The target is the sulfur carrier protein ThiS from Acididesulfobacter.

Target sequence: MIIYVNDKEFNFNENLTLLQLVETLNLNVKSTAAAVNKEIIPKAKYSEFILKDKDRLDLVTIAPGG

Starting binder sequence: GTRTFTFRSKKDGDVRFEVTIEIDPDDPNIVTLTITDFQRNTVTTFTAEADFDPEELPAIAALAVYMVIKEVGEDADEILAELEFEFEEED

Computed backbone of the complex, before any changes:
Amino acid sequence: MIIYVNDKEFNFNENLTLLQLVETLNLNVKSTAAAVNKEIIPKAKYSEFILKDKDRLDLVTIAPGG
Amino acid sequence: GTRTFTFRSKKDGDVRFEVTIEIDPDDPNIVTLTITDFQRNTVTTFTAEADFDPEELPAIAALAVYMVIKEVGEDADEILAELEFEFEEED
Repeated sequence: MIIYVNDKEFNFNENLTLLQLVETLNLNVKSTAAAVNKEIIPKAKYSEFILKDKDRLDLVTIAPGG
Repeated sequence: GTRTFTFRSKKDGDVRFEVTIEIDPDDPNIVTLTITDFQRNTVTTFTAEADFDPEELPAIAALAVYMVIKEVGEDADEILAELEFEFEEED
């Protein structure tokens, strides 16, 4: 399955959730916001949001305090 | 309630973007995000589910700015890196 993250191409397994993707990229979920195909996804929905082939993600991480 | 976030240029100190996040008056399950680009004099609106924890709103505001910059064909990573993020409360 091909996913575009900030216009970069990645290859992932089928049935990947948005939460799993963020964790696989080693991003801090607490400081990350995500949109899938220009739809902003609340963090509470990450674990149930199943990504589809050719989905386009925009991910932004604000600098962690520290 | 309404939350407002300001993105200021590090280069000249001017406000470049303002993001307002507000519960939709007709549907309490929907938020409206309003992004004002003070350089282009444009206003962009997104809607989303009103299921955000207040703690995640700063990142959501930054994401909205990122998406607006990409939509106009600019380099969103470069431009966002030149901005300082500020809170402003309006209620």

All structures and binding outcomes described here are computational predictions, and none has been measured.

With the starting binder as the template, the first variant changes glutamate 49 to aspartate, phenylalanine 52 to isoleucine and glutamate 56 to isoleucine. Glu49, on the fourth strand, grazes the target's Pro42 and Lys45, and the loop residue Phe52 rests against target Ile40 and Pro42. Glu56, in the first helix, lies along target Lys43 and hydrogen-bonds to its backbone. Predicted binding is essentially unchanged, so the template stays. Asp49 meets Pro42 and forms a salt bridge with Lys45, Ile52 loses contact, and Ile56 shifts to target Ser31 and Thr32. Gains and losses may cancel.

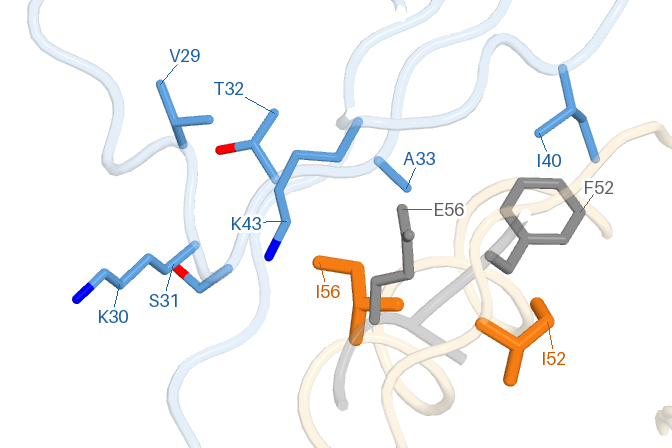
Glutamate 56 to isoleucine and phenylalanine 52 to isoleucine near target Ser31, Thr32, Ile40 and Lys43, with old side chains gray, new ones orange and target residues blue. The close-ups each come from a single predicted structure, whose polar contacts are dashed; only those that persist from model to model count as bonds in the text.

The next variant changes alanine 48 to aspartate, glutamate 49 to asparagine and leucine 80 to serine. On the fourth strand, Ala48 brushes target Ile40 and Glu49 skims Pro42 and Lys45, while Leu80, in the second helix, just reaches target Val60. The set is expected to make little difference. Asp48 still brushes Ile40, and Asn49 and Ser80 make no lasting contact. Such light contacts probably contribute little.

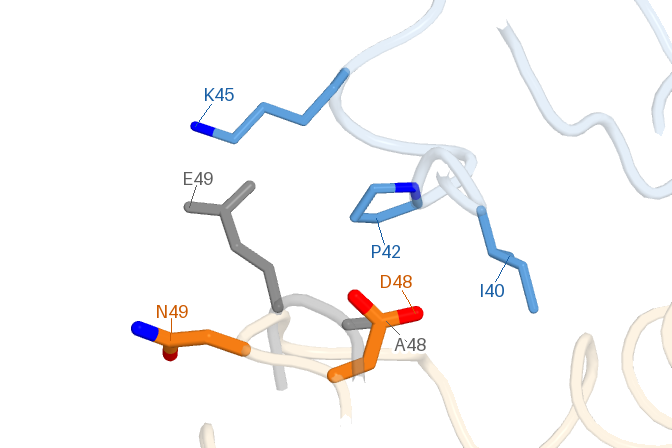
Alanine 48 to aspartate and glutamate 49 to asparagine, with target Ile40, Pro42 and Lys45.

Another variant changes leucine 33 to phenylalanine, alanine 59 to glycine and leucine 63 to histidine. Leu33, on the third strand, touches target Ile40. In the first helix, Ala59 meets target Ala33 and Ile62, and Leu63 nestles among target Ala33, Ala34, Ala35, Ile40, Asp58 and Val60. These replacements are expected to hurt severely. No reliable bound arrangement emerges. A polar histidine plausibly suits this largely nonpolar patch poorly, though the bulkier Phe33 or flexible Gly59 could also be responsible.

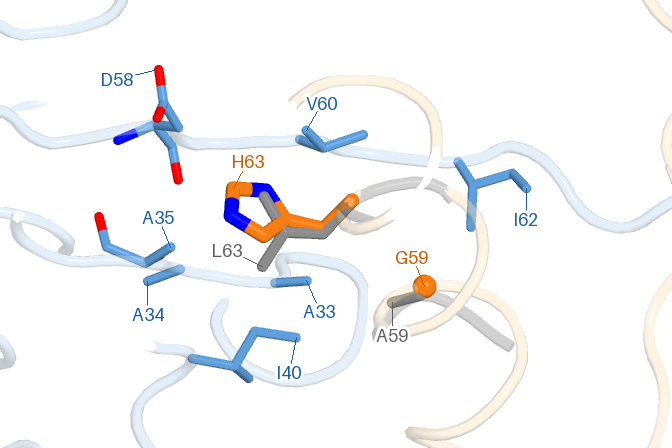
Leucine 63 to histidine and alanine 59 to glycine, with target Ala33, Ala35, Ile40, Val60 and Ile62.

Threonine 45 to isoleucine, glutamate 49 to serine and aspartate 51 to glutamate come next. Thr45, on the fourth strand, is clear of the target, Glu49 grazes target Pro42 and Lys45, and the loop residue Asp51 leans on Pro42. Neither help nor harm is expected. Ile45 and Ser49 have no stable contacts and Glu51 only skims Pro42, suggesting that this edge of the interface is forgiving.

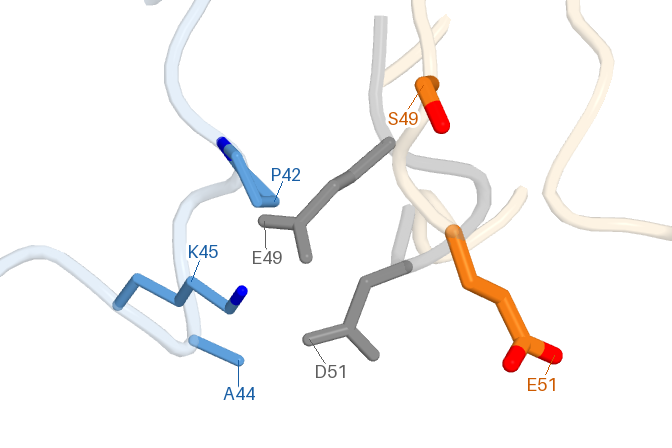
Aspartate 51 to glutamate and glutamate 49 to serine, with target Pro42, Ala44 and Lys45.

A further variant changes lysine 11 to arginine, isoleucine 60 to valine and glutamate 89 to valine. Lys11, in a loop, and Glu89, on the fifth strand, do not engage the target, whereas Ile60, in the first helix, sits against target Ala33 and Ile40. Binding is expected to stay about level. Only the binder's Val60 reaches the target, touching the same residues more lightly. A slightly shorter hydrophobic side chain seems sufficient.

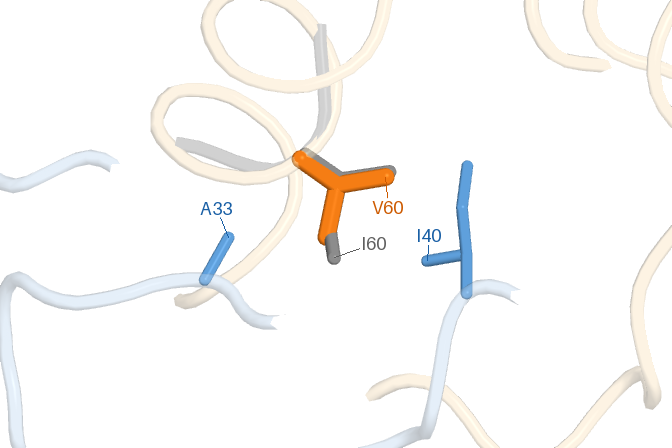
Isoleucine 60 to valine, with target Ala33 and Ile40.

Phenylalanine 52 to leucine is then combined with aspartate 53 to alanine and glutamate 89 to valine. Of the old residues, only Phe52 contacts the target, at Ile40 and Pro42. The prediction again shows no real change. Leu52 keeps Pro42, and the binder's Ala48 settles against Ile40, perhaps compensating for the missing ring.

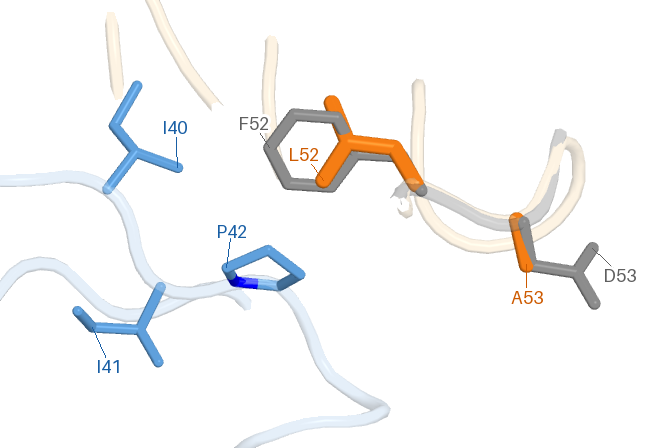
Phenylalanine 52 to leucine and aspartate 53 to alanine, with target Ile40, Ile41 and Pro42.

Within the first helix, a variant changes isoleucine 60 to valine, methionine 67 to leucine and glutamate 71 to tryptophan. Ile60 meets target Ala33 and Ile40, Met67 lies against target Ala35, Lys38 and Asp58, and Glu71 forms a salt bridge with Lys38. The effect is expected to be negligible. Binder Val60 makes lighter contact, Leu67 touches Ile40 and Asp58, and Trp71 finds no partner. The Lys38 salt bridge therefore looks dispensable.

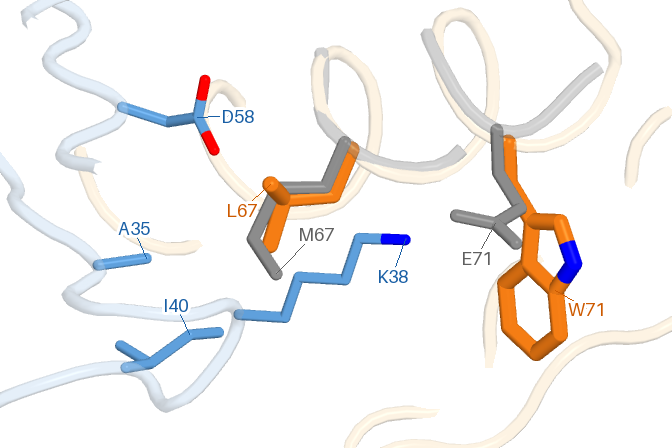
Methionine 67 to leucine and glutamate 71 to tryptophan, with target Ala35, Lys38, Ile40 and Asp58.

The following variant changes leucine 63 to glycine, methionine 67 to lysine and leucine 80 to phenylalanine. Leu63 covers the target patch around Ala35, Ile40 and Val60, Met67 adjoins it at Ala35, Lys38 and Asp58, and Leu80 brushes target Val60. This combination is expected to hurt badly, and the binder cannot be placed with confidence. Glycine would leave the patch uncovered and loosen the helix, while Lys67 would put a positive charge near target Lys38. Their effects cannot be separated from that of Phe80.

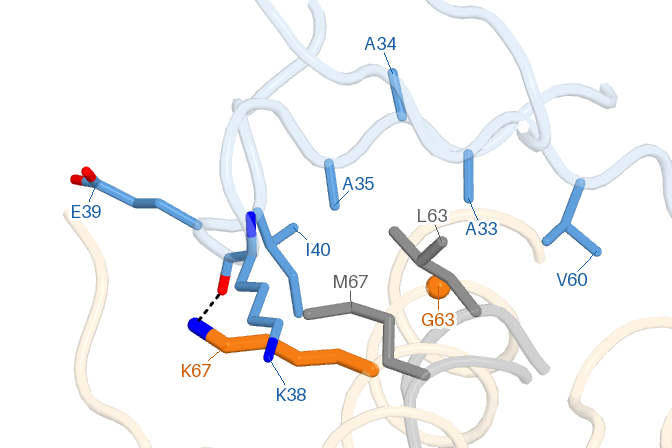
Leucine 63 to glycine and methionine 67 to lysine, with target Ala33, Ala35, Lys38, Ile40 and Val60.

Next are glutamate 49 to aspartate, isoleucine 60 to valine and methionine 67 to tyrosine. Glu49 skims target Pro42 and Lys45, Ile60 touches target Ala33 and Ile40, and Met67 meets target Ala35, Lys38 and Asp58. The variant is expected to bind about as well as the template. Asp49 makes no lasting contact this time, and binder Val60 retains Ile40. Tyr67 keeps methionine's partners and adds a hydrogen bond to Asp58, so the position apparently has room for a ring, with no evident net gain.

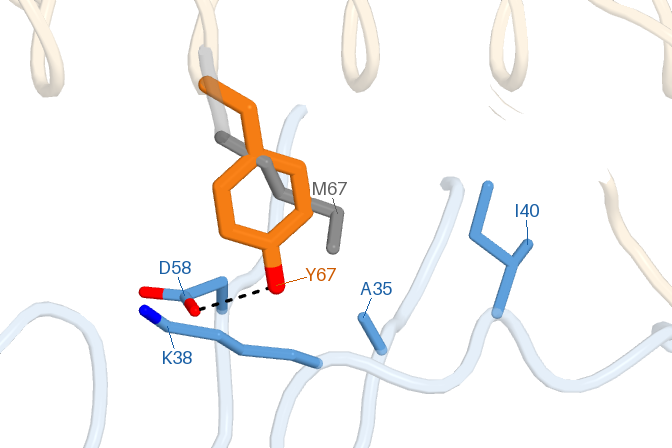
Methionine 67 to tyrosine, with target Ala35, Lys38, Ile40 and Asp58.

Arginine 16 to valine accompanies glutamate 49 to aspartate and glutamate 71 to aspartate. Arg16, on the second strand, is away from the interface, Glu49 grazes target Pro42 and Lys45, and Glu71 pairs with target Lys38. No appreciable change is expected, and the starting binder remains the template. Asp71 preserves its salt bridge, and Asp49 touches Pro42 and pairs with Lys45. That pairing appears with only some Asp49 variants, so it may be too loose to matter.

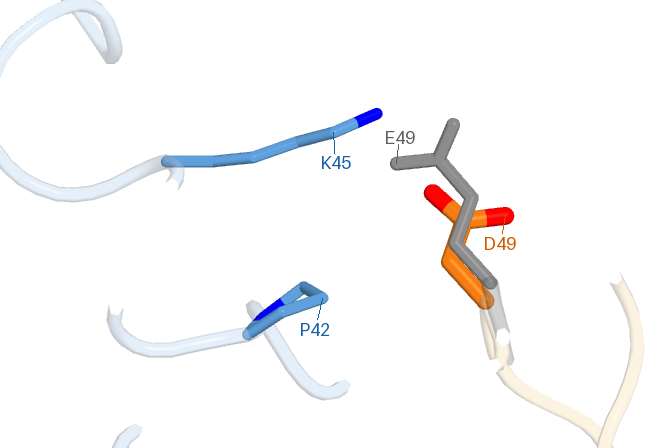
Glutamate 49 to aspartate, with target Pro42 and Lys45.

Another variant changes leucine 33 to asparagine, glutamate 56 to proline and alanine 59 to leucine. Leu33 touches target Ile40, Glu56 hydrogen-bonds to the backbone of target Lys43, and Ala59 fits against target Ala33 and Ile62. A large loss of binding is expected. Asn33 leaves the interface, Pro56 only grazes target Lys30 and Lys43, and Leu59 spreads over target Ser31, Thr32, Thr61 and Ile62. Binder Phe52 loses its contacts and Ile60 parts from Ala33, hinting that the larger Leu59 wedges the helix out of position.

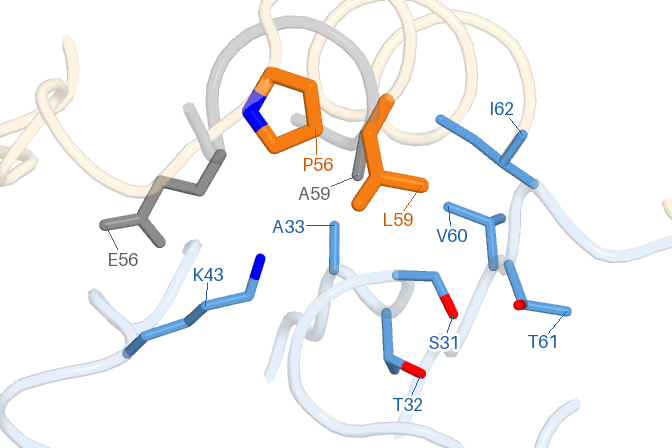
Alanine 59 to leucine and glutamate 56 to proline, with target Ser31, Thr32, Lys43, Thr61 and Ile62.

Glutamate 49 to serine and phenylalanine 52 to isoleucine now join phenylalanine 85 to tyrosine. Glu49 brushes target Pro42 and Lys45, Phe52 rests on target Ile40 and Pro42, and Phe85, on the fifth strand, has no stable contact. Together they are expected to help, and this variant becomes the template. Ser49 grazes Pro42, Ile52 sits against it, and binder Ala48 meets Ile40. Tyr85 reaches target Ile62 and Gly66, extending the interface to the target's C-terminal tail. It is the likeliest contributor, since the other replacements each appeared in neutral variants, but it is not tested alone.

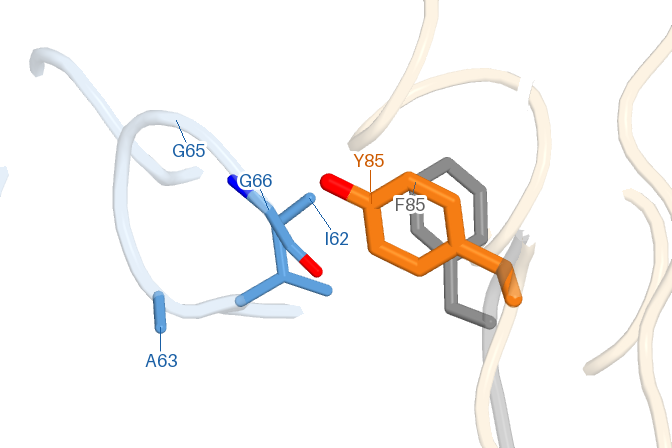
Phenylalanine 85 to tyrosine, with target Ile62, Ala63, Gly65 and Gly66.

On this template, a variant changes threonine 4 to isoleucine, threonine 20 to isoleucine and aspartate 51 to glutamate. The threonines, on the first and second strands, do not engage the target, and Asp51 now only skims target Pro42, Ala44 and Lys45. This set is expected to help and is carried forward as the template. The longer Glu51 forms a salt bridge with Lys45, while the isoleucines stay clear of the target and may stabilize the binder's sheet. Glu51 made no such bridge in an earlier, neutral variant, so any benefit from it probably depends on its surroundings.

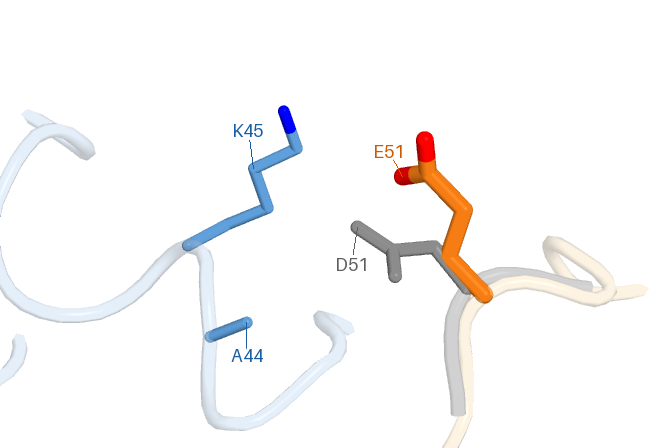
Aspartate 51 to glutamate, with target Ala44 and Lys45.

The next replacements, all in the first helix, are isoleucine 60 to glycine, tyrosine 66 to phenylalanine and glutamate 71 to asparagine. Ile60 touches target Ile40, Tyr66 lies over target Asn6, Asp58 and Val60, and Glu71 pairs with target Lys38. They are expected to hurt greatly. Gly60 only grazes target Ala33, Phe66 keeps tyrosine's partners, Asn71 brushes Lys38, and binder Tyr85 loses target Gly66. Because losing the Lys38 bridge was tolerated earlier, the main suspect is glycine, which removes hydrophobic bulk and weakens helices.

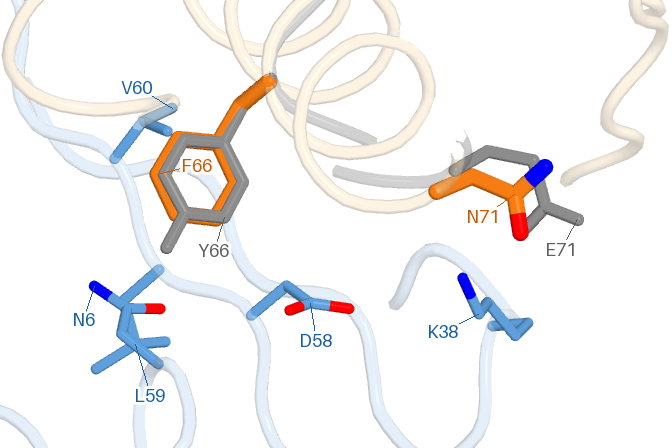
Tyrosine 66 to phenylalanine and glutamate 71 to asparagine, with target Asn6, Lys38, Asp58 and Val60.

A further variant changes leucine 33 to alanine, glutamate 56 to phenylalanine and phenylalanine 87 to isoleucine. Leu33 meets target Ile40, Glu56 engages target Lys43, and Phe87, on the fifth strand, is off the interface. Predicted binding falls sharply. The binder's Ala33 cannot reach Ile40, and Phe56 lies along target Lys30 to Ala33 and Lys43 without the hydrogen bond. Binder Glu51 and Ile52 lose their partners. The ring may displace that loop, or the smaller residues at 33 and 87 may undermine the fold.

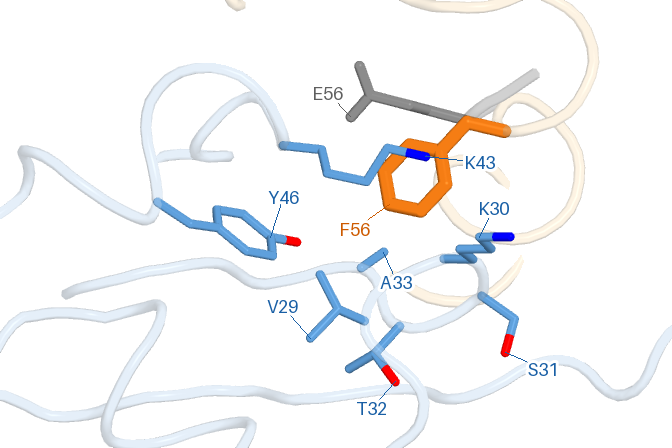
Glutamate 56 to phenylalanine, with target Lys30, Ser31, Thr32, Ala33 and Lys43.

Glutamate 56 to proline is then combined with alanine 59 to valine and tyrosine 85 to asparagine. Glu56 bonds to target Lys43, Ala59 meets target Ala33 and Ile62, and Tyr85 touches target Ile62 and Gly66. The variant is expected to hurt. Pro56 only skims target Lys30 and Lys43, although binder Glu55 takes over the backbone hydrogen bond. Val59 adds target Ser31, Thr32 and Val60, and Asn85 loses the tail. That loss and crowding at position 59 are both plausible causes.

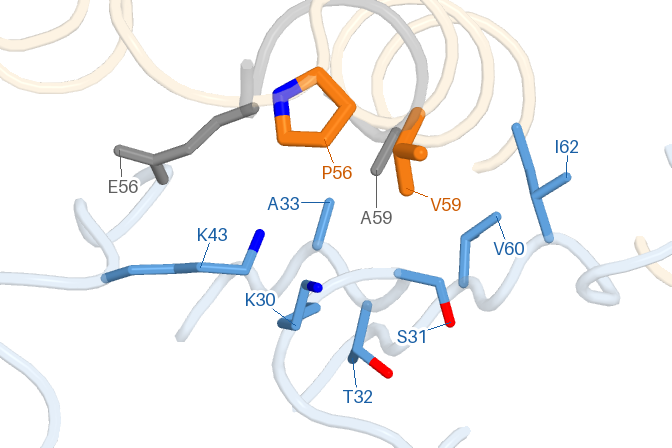
Alanine 59 to valine and glutamate 56 to proline, with target Ser31, Thr32, Ala33, Lys43 and Ile62.

Another variant changes proline 58 to valine, leucine 63 to glycine and glutamate 86 to alanine. Pro58, in the first helix, brushes target Ile62, Leu63 covers the patch around target Ala35, Ile40 and Val60, and Glu86, on the fifth strand, makes no contact. These replacements are expected to hurt severely, and no dependable complex is predicted. The same happens in every variant lacking Leu63, which points to that side chain as the anchor.

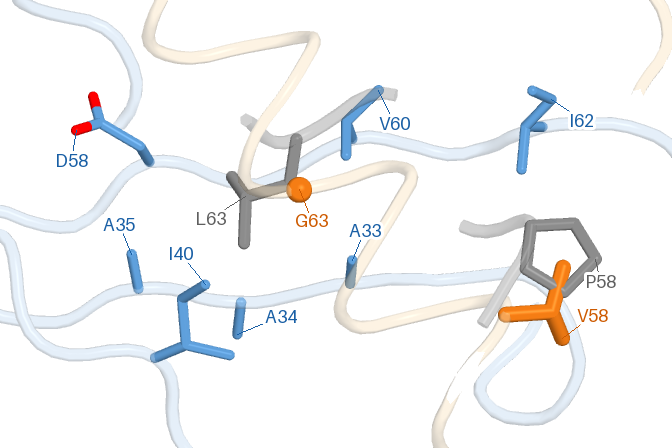
Leucine 63 to glycine and proline 58 to valine, with target Ala33, Ala35, Ile40, Val60 and Ile62.

The best design is the template carrying Ile4, Ile20, Ser49, Glu51, Ile52 and Tyr85. Its interface is confidently modelled, and it is expected to bind far better than the starting binder.

Final binder sequence: GTRIFTFRSKKDGDVRFEVIIEIDPDDPNIVTLTITDFQRNTVTTFTASAEIDPEELPAIAALAVYMVIKEVGEDADEILAELEYEFEEED

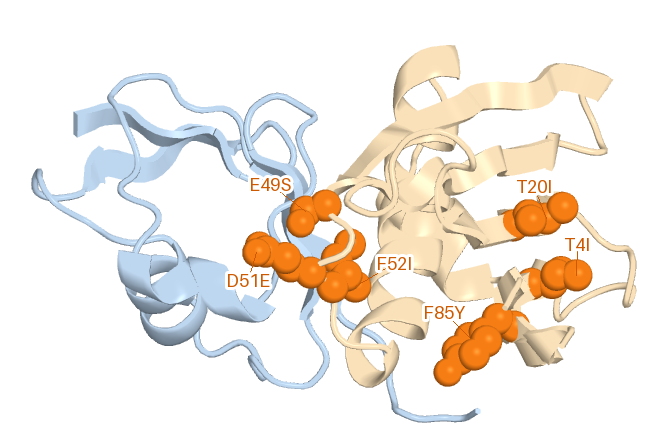
The final complex, with the target pale blue, the binder pale orange and side chains that differ from the start as orange spheres.

The predictions favor a binder that lays a helix across the target's nonpolar patch of Ala33, Ala35, Ile40 and Val60. On the binder, that means leucine at 63, isoleucine or valine at 60, a small alanine at 59, and Leu33 supporting the contact with target Ile40. Tyr66 covers target Asn6, Asp58 and Val60, and position 67 accepts methionine, leucine or tyrosine. Lys70 pairs with target Asp7 and Asp58 and Glu56 bonds to the Lys43 backbone, although Lys70 is never varied and isoleucine is tolerated at 56.

At the edges, the favored design has Tyr85 against the target's tail, Ile52 on target Pro42 and Glu51 paired with target Lys45, while binder positions 49 and 71 are permissive. The predictions argue against glycine in the contact helix, histidine at 63, larger residues at 59, proline or phenylalanine at 56, and replacing Leu33, with the caveat that each was tried only alongside other replacements.